# A nanobody against a Nonlabens acetyltransferase

Target, an acetyltransferase from Nonlabens (possibly a single domain): MKRKDLEQQYKELGNQLPMQYPDLNFKNHCYWRIALDQAVGDQWNRHISSPAYKNLSDQQLEDVVSHLKSYQQDEKLLDQHNRDSLKWRGKL

Starting nanobody, numbered sequentially along the chain: DVQLVESGGGLVQPGGSLRLSCAASGRDPSLKVTGWFRQAPGKEREFVVAISTKGNTNDAVSLEGRFTISRDNAKNTVYLQINSLRPEDTAVYYCASARRITFVGGKGLESGGYWGQGTLVTVSS

Computed backbone of the complex, before any changes:
């Protein structure tokens, strides 16, 4: 899959998820944070320059898009990954 | 009990702009998202943009930012501003107010909601 197509899906998915889970009160950037942190295994900002979608490796971007797609089908996974993100950030 | 009434459609030239309105009567606190959808002749209805009651917005990426959604809570009305109109934007535009919108294969699907009757936008070629 071309890099440009993955970047497009990254943007689409982050913007779609708030409409699917409005009661969570998460904005698009919350979903990007959750998926990015999971793909890196840590607070992503420590490893990747902003904006993340331009500075990830191709494999990392594939992993992020895969995570975002899974959140559309699995709210329990989303919750687990959000907990991981908060833990890595010292907020749990 | 909620009714949605769309307005603002019409005939426009390519490159022009339109502002569509979706006026809601009644209240249903379970409704968390209002979205615009459109259906061109011979095509399936497709998601255009949405806004949540918390102010989050989402537009279809293929629309290249030409569509902007906003809400006026005092008038209980959601607006769709369409800029740089193209002939492929010709469609009946529907608003829907729903508990949520889910996305399957890129298609937005409303859940537990109400639909307006639609307003026709025609962009001359």
């Amino acid at each position: 899959m071309k890099r440009k197509d993955l970047e497009q899906q990254y943007k689409e998915l982050g913007n779609q998820l708030p409409m699917q889970y409005p009661d969570l009160n998460f904005k698009n950037h919350c979903y990007w944070r959750i998926a990015l942190d999971q793909a890196v295994g840590d607070q992503w900002n420590r490893h990747i320059s902003s904006p993340a979608y331009k500075n990830l490796s191709d494999q990392q971007l594939e992993d992020v898009v895969s995570h975002l797609k899974s959140y559309q089908q699995d709210e329990k996974l989303l919750d687990q990954h959000n907990r991981d993100s908060l833990k890595w950030r010292g907020k749990l | 009990d909620v009714q949605l009434v769309e307005s603002g459609g019409g005939l426009v030239q390519p490159g022009g702009s339109l502002r569509l309105s979706c006026a809601a009567s009644g209240r249903d606190p379970s409704l968390k998202v209002t979205g615009w959808f459109r259906q061109a002749p011979g095509k399936e209805r497709e998601f255009v943009v949405a806004i949540s009651t918390k102010g989050n917005t989402n537009d279809a990426v293929s629309l290249e930012g030409r569509f902007t959604i906003s809400r006026d809570n005092a008038k209980n009305t959601v607006y769709l501003q369409i800029n740089s109109l193209r002939p492929e934007d010709t469609a009946v535009y529907y608003c829907a107010s729903a508990r949520r919108i889910t996305f399957v294969g890129g298609k937005g699907l409303e859940s537990g909601g109400y639909w307006g009757q639609g307003t026709l936008v025609t962009v001359s070629s």

Every structure and every change in binding described here is a prediction, and none has been measured.

## CDR2 position 57 and the CDR3 loop

Q: What does T57S do in the binder's CDR2?

A: It leaves predicted binding about the same, so the starting design remains the baseline, the best design so far. T57 only grazes target N15 and M19, and serine makes no lasting contact. Binder N58 loses its contacts with target N15, Q16 and M19, while framework residue V61 picks up N15.

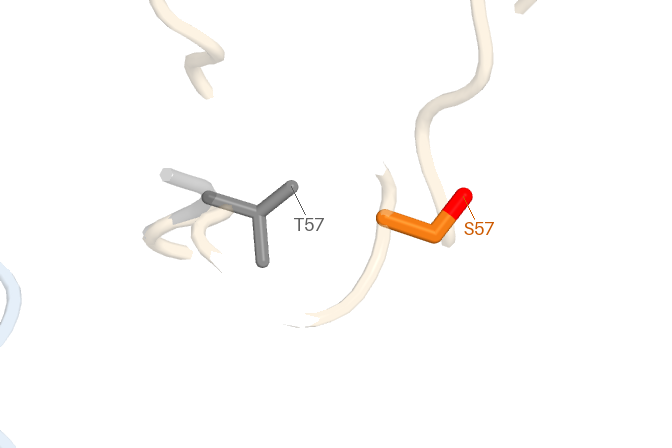
T57S, with the old side chain gray and the new one orange; target residues, blue in the close-ups, are too distant to appear here. Throughout, dashed lines are the polar contacts of just the one model drawn; the discussion ignores those that don't recur across predictions.

Q: How does F103P fare in CDR3?

A: It is predicted to be severely damaging. F103 rests against target Q16 and M19, whereas the proline variant cannot be placed reliably on the target. Proline removes the aromatic ring and restricts the backbone, and either could be responsible.

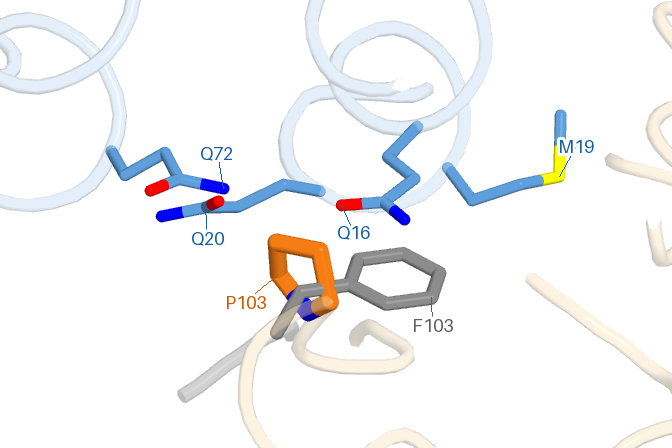
F103P with target Q16, M19, Q20 and Q72.

Q: What about R100D in the same loop?

A: This substitution is expected to reduce affinity sharply. R100 lies against target Q20 and P22, and with aspartate no dependable binding position emerges. A short, negatively charged side chain may cover that surface poorly, especially near the target's acidic D23.

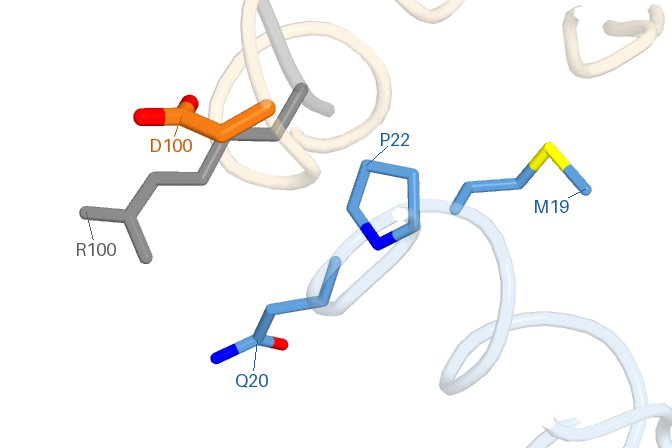
R100D laid onto the earlier pose, with target M19, Q20 and P22.

## CDR2 beside the target's helical face

Q: What follows from N58Y?

A: The variant is a far better predicted binder and becomes the baseline. N58 touches target N15, Q16 and M19. Tyrosine gives up M19, rests against E12, N15 and Q16, and forms hydrogen bonds with E12 and Q16. A ring bearing a hydroxyl plausibly suits this polar stretch of helix, although the step does not show which feature matters.

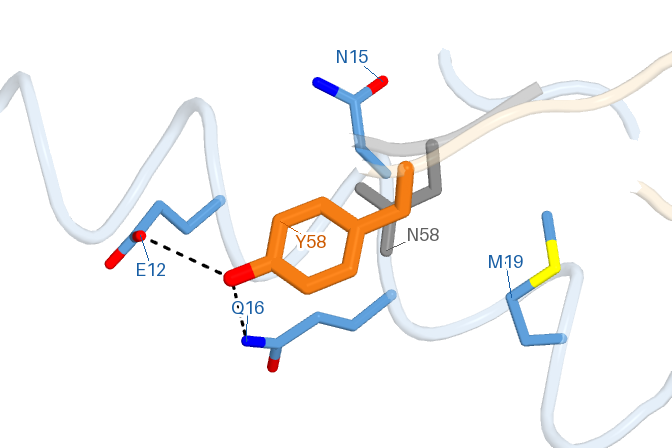
N58Y with target E12, N15, Q16 and M19.

Q: And a tyrosine at position 52, S52Y?

A: It is greatly inferior by the score. S52 sits against target M19. Tyrosine hydrogen-bonds to the M19 backbone and reaches P22, but the binder shifts. Binder F47 and Y58 now meet M19, and binder K54 pairs with target D23. In CDR1, K32 loses both P22 and its salt bridge to D23, and V33 loses M19. The ring probably needs more room than the original arrangement offers.

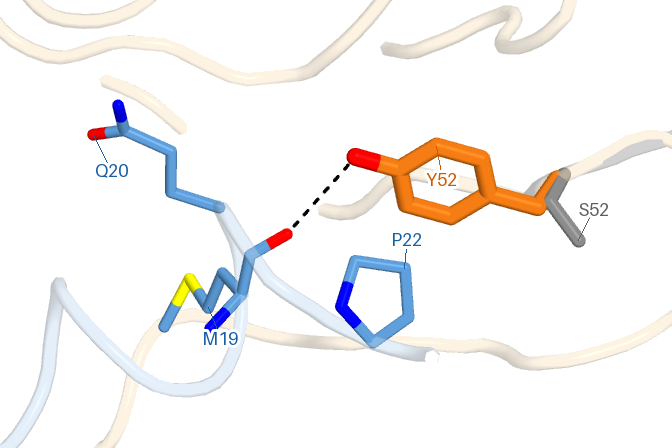
S52Y with target M19, Q20 and P22, the old binder laid onto the new pose.

## CDR3 and binder position 56

Q: What happens with F103I?

A: A large drop in affinity is predicted. Isoleucine still touches target Q16 and M19 and adds a hydrogen bond from its backbone to target Q72, while binder Y58 no longer rests against E12. The contacts hardly explain so large a loss, but a branched side chain may fit less closely than a flat ring.

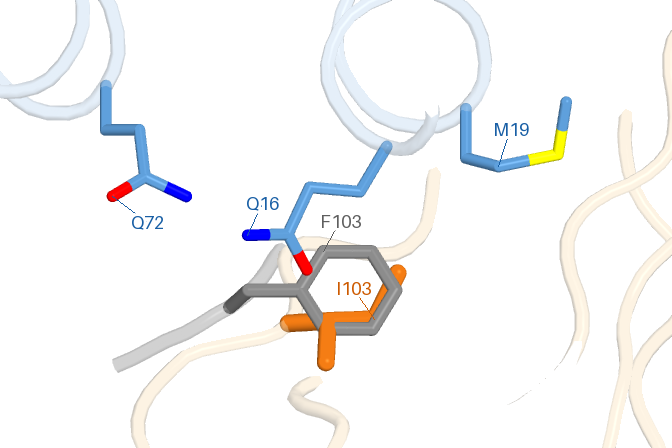
F103I with target Q16, M19 and Q72.

Q: How does the loop respond to I101Y?

A: The substitution is predicted to be tolerated, and the baseline stays. Both residues make backbone-to-backbone hydrogen bonds with target M19 and Q20, which likely explains why the side chain can vary. Binder V104 gains a contact with target Q73, without evident benefit.

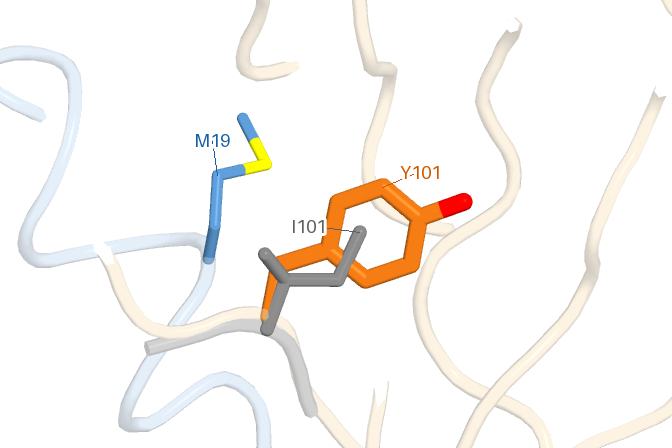
I101Y with target M19.

Q: What does N56S do in CDR2?

A: It is expected to enhance affinity, and it joins N58Y in the baseline. Asparagine and serine both lie against target P18, so the contacts do not account for the gain. The smaller residue may simply sit more easily beside the proline.

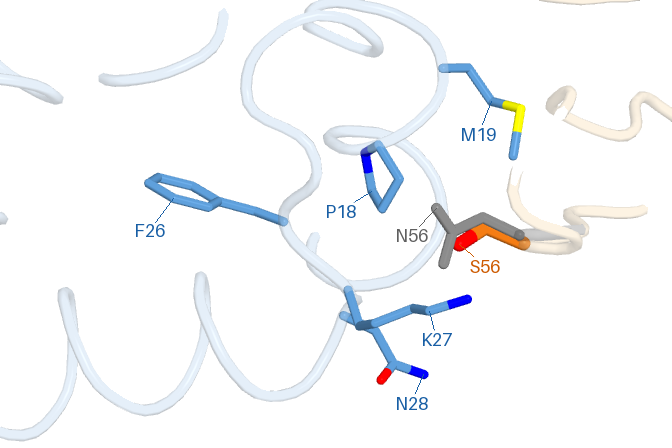
N56S with target P18, M19, F26, K27 and N28.

Q: What is the effect of R100M?

A: Predicted affinity hardly moves, and arginine is kept. Methionine covers target Q20 and P22 just as arginine does. Together with R100D, this suggests that a long side chain with some nonpolar surface is useful here, while a positive charge is optional.

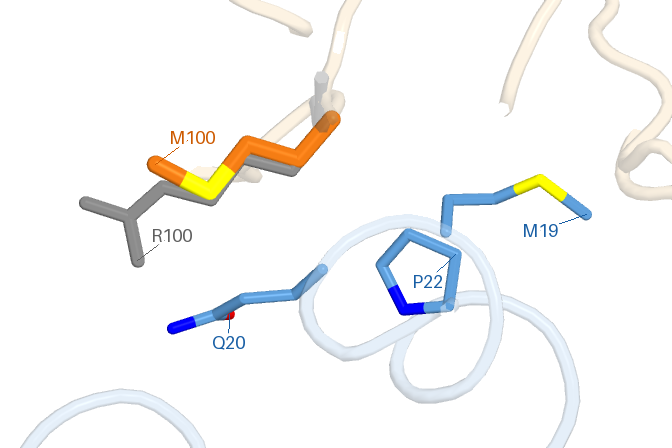
R100M with target M19, Q20 and P22.

Q: What comes of adding a hydroxyl through F103Y?

A: The result is a much poorer predicted binder. Phenylalanine's contacts with target Q16 and M19 give way to a complex that cannot be modelled with confidence. The hydroxyl may lack room or a hydrogen-bonding partner. Since proline and isoleucine also fare badly, the site seems to favor phenylalanine's particular shape and nonpolar character.

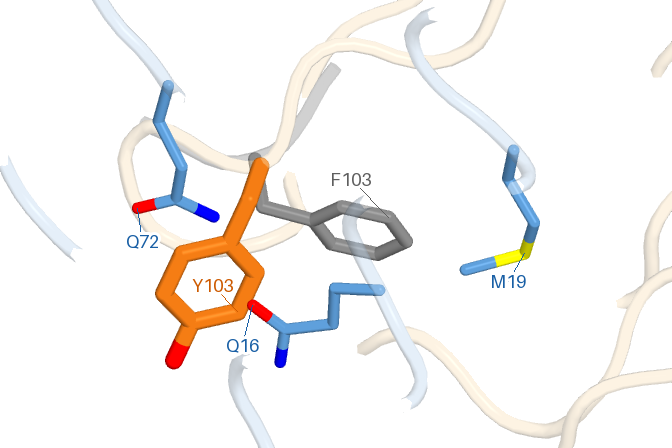
F103Y with target Q16, M19 and Q72.

## CDR2 and the base of CDR3

Q: How does Y58R compare with the baseline?

A: It is predicted to be highly damaging. Y58 engages target E12, N15 and Q16, but the arginine variant has no trustworthy pose. Arginine could in principle pair with E12, yet a nearby opposite charge does not guarantee a fit. The cause of the loss remains unclear.

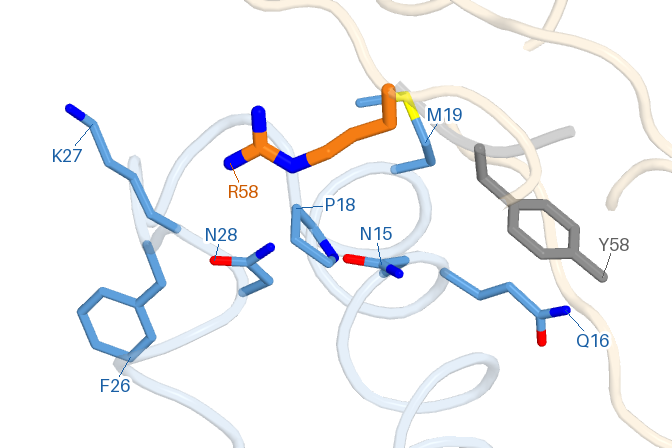
Y58R with target N15, Q16, P18, M19, F26, K27 and N28.

Q: What does K54N change?

A: It is predicted to be advantageous, and the baseline now carries K54N/N56S/N58Y. Before this step, K54 makes a hydrogen bond through its backbone to target K27. Asparagine hydrogen-bonds to target N25 and the backbone of F26, and rests against K27. Its short amide appears to match this loop's polar groups, and removing a positive charge near K27 may also help.

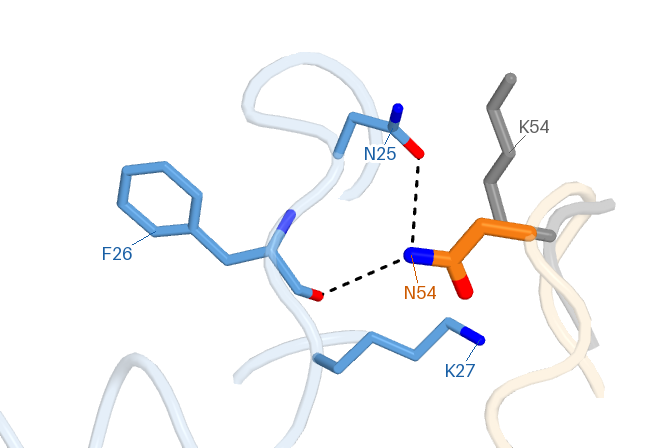
K54N with target N25, F26 and K27.

Q: What happens when Y58A removes the ring?

A: Predicted binding is essentially unchanged, and tyrosine stays. Alanine still touches target N15 and Q16 but loses E12 and the hydrogen bond to Q16. Tyrosine's hydrogen bonds are therefore dispensable in this baseline. The earlier gain may partly reflect removing a poorly suited asparagine, or the substitutions at 54 and 56 may have made position 58 less critical.

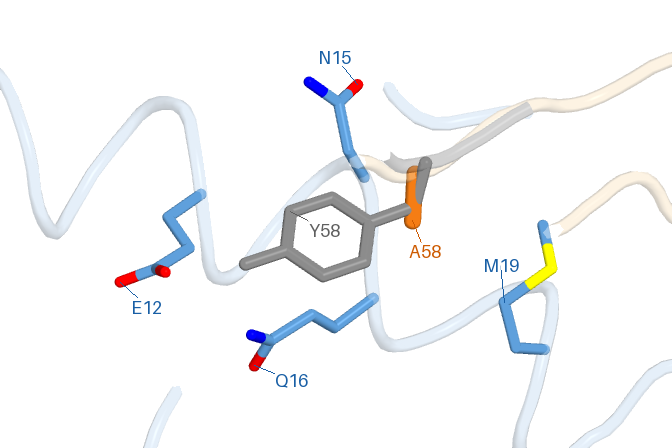
Y58A with target E12, N15, Q16 and M19.

Q: How does S52R fare?

A: It is expected to reduce affinity. Arginine keeps serine's contact with target M19, adds P22, and hydrogen-bonds to the backbone of P18, Y21 and P22. Meanwhile, binder K32 loses its salt bridge to D23, V33 loses P22, and A50 loses M19. As with tyrosine, a large residue seems to make its own contacts at its neighbors' expense.

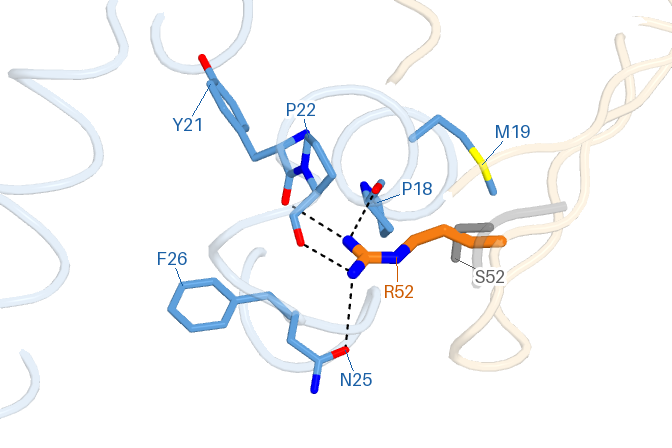
S52R with target P18, M19, Y21, P22, N25 and F26.

Q: What about R99V in CDR3?

A: It is neutral by the score and is not adopted. Either residue only brushes target P22, so the position probably contributes little directly. Binder R100 gains a hydrogen bond to the backbone of target Q20, with no clear predicted benefit.

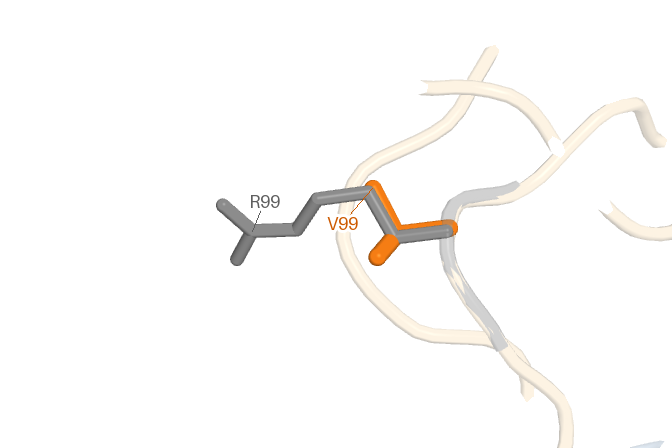
R99V, with no target residue near enough to be drawn.

Q: What does a different ring do in Y58H?

A: Histidine is predicted to be tolerated, leaving the baseline as it is. It retains the contacts with target N15 and Q16, including the Q16 hydrogen bond, and trades E12 for M19. Like alanine, it suggests that reaching E12 is optional.

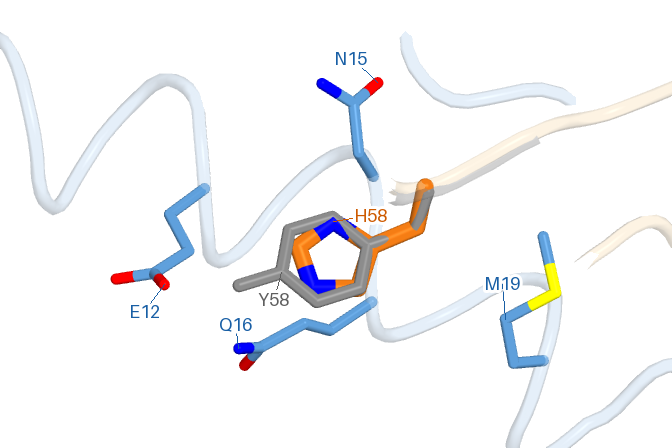
Y58H with target E12, N15, Q16 and M19.

Q: What is the outcome of I51W in CDR2?

A: The variant is a far poorer predicted binder. Both residues only skim target M19, but binder N54 loses its hydrogen bonds to target N25 and F26 and bonds to the P18 backbone instead. The bulky tryptophan probably acts indirectly, by reshaping CDR2.

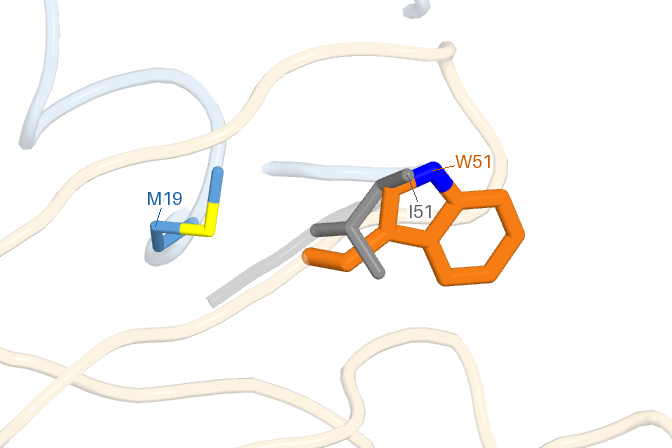
I51W with target M19.

Q: How does S52Y behave alongside N54 and S56?

A: It is again expected to reduce affinity greatly. Serine's contact with target M19 gives way to an uncertain pose. The changes elsewhere in CDR2 do not appear to have made room for the ring.

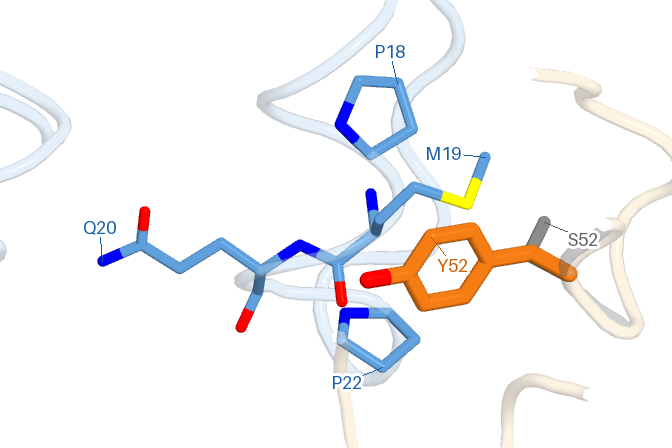
S52Y laid onto the earlier pose, with target P18, M19, Q20 and P22.

## The whole interface

The best design carries K54N/N56S/N58Y. It is a far better predicted binder than the starting nanobody, and its interface is modelled with confidence.

Final sequence: DVQLVESGGGLVQPGGSLRLSCAASGRDPSLKVTGWFRQAPGKEREFVVAISTNGSTYDAVSLEGRFTISRDNAKNTVYLQINSLRPEDTAVYYCASARRITFVGGKGLESGGYWGQGTLVTVSS

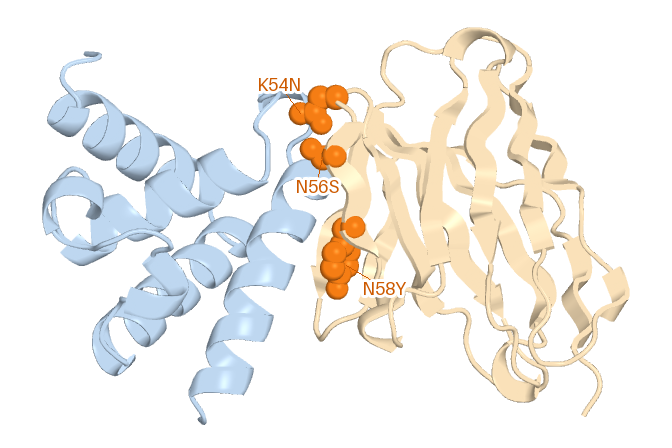
The final complex, with the target pale blue, the binder pale orange and the side chains that differ from the start as orange spheres.

The predictions favor a binder that surrounds target M19 and P22. Binder V33, A50, S52 and F103 gather around M19, while K32, V33 and R100 cover P22, and K32 forms a salt bridge with D23. CDR3 also holds target M19 and Q20 through the backbone of residue 101, where isoleucine and tyrosine both serve, and T102 rests against Q20.

Among the side chains tried, the favored choices are phenylalanine at 103, a small serine at 52 and at 56, and asparagine at 54 to hydrogen-bond with the target loop around N25 and F26. Position 100 takes a long residue, either arginine or methionine. Position 58, facing target N15 and Q16, does well with tyrosine and, once N54 and S56 are present, about equally with histidine or alanine. Positions 57 and 99 accept the substitutions tested.

The predictions disfavor bulk at 51 or 52, aspartate at 100, arginine at 58, and proline, isoleucine or even tyrosine at 103. They also caution against adding hydrogen bonds at the cost of the existing fit around target M19 and P22.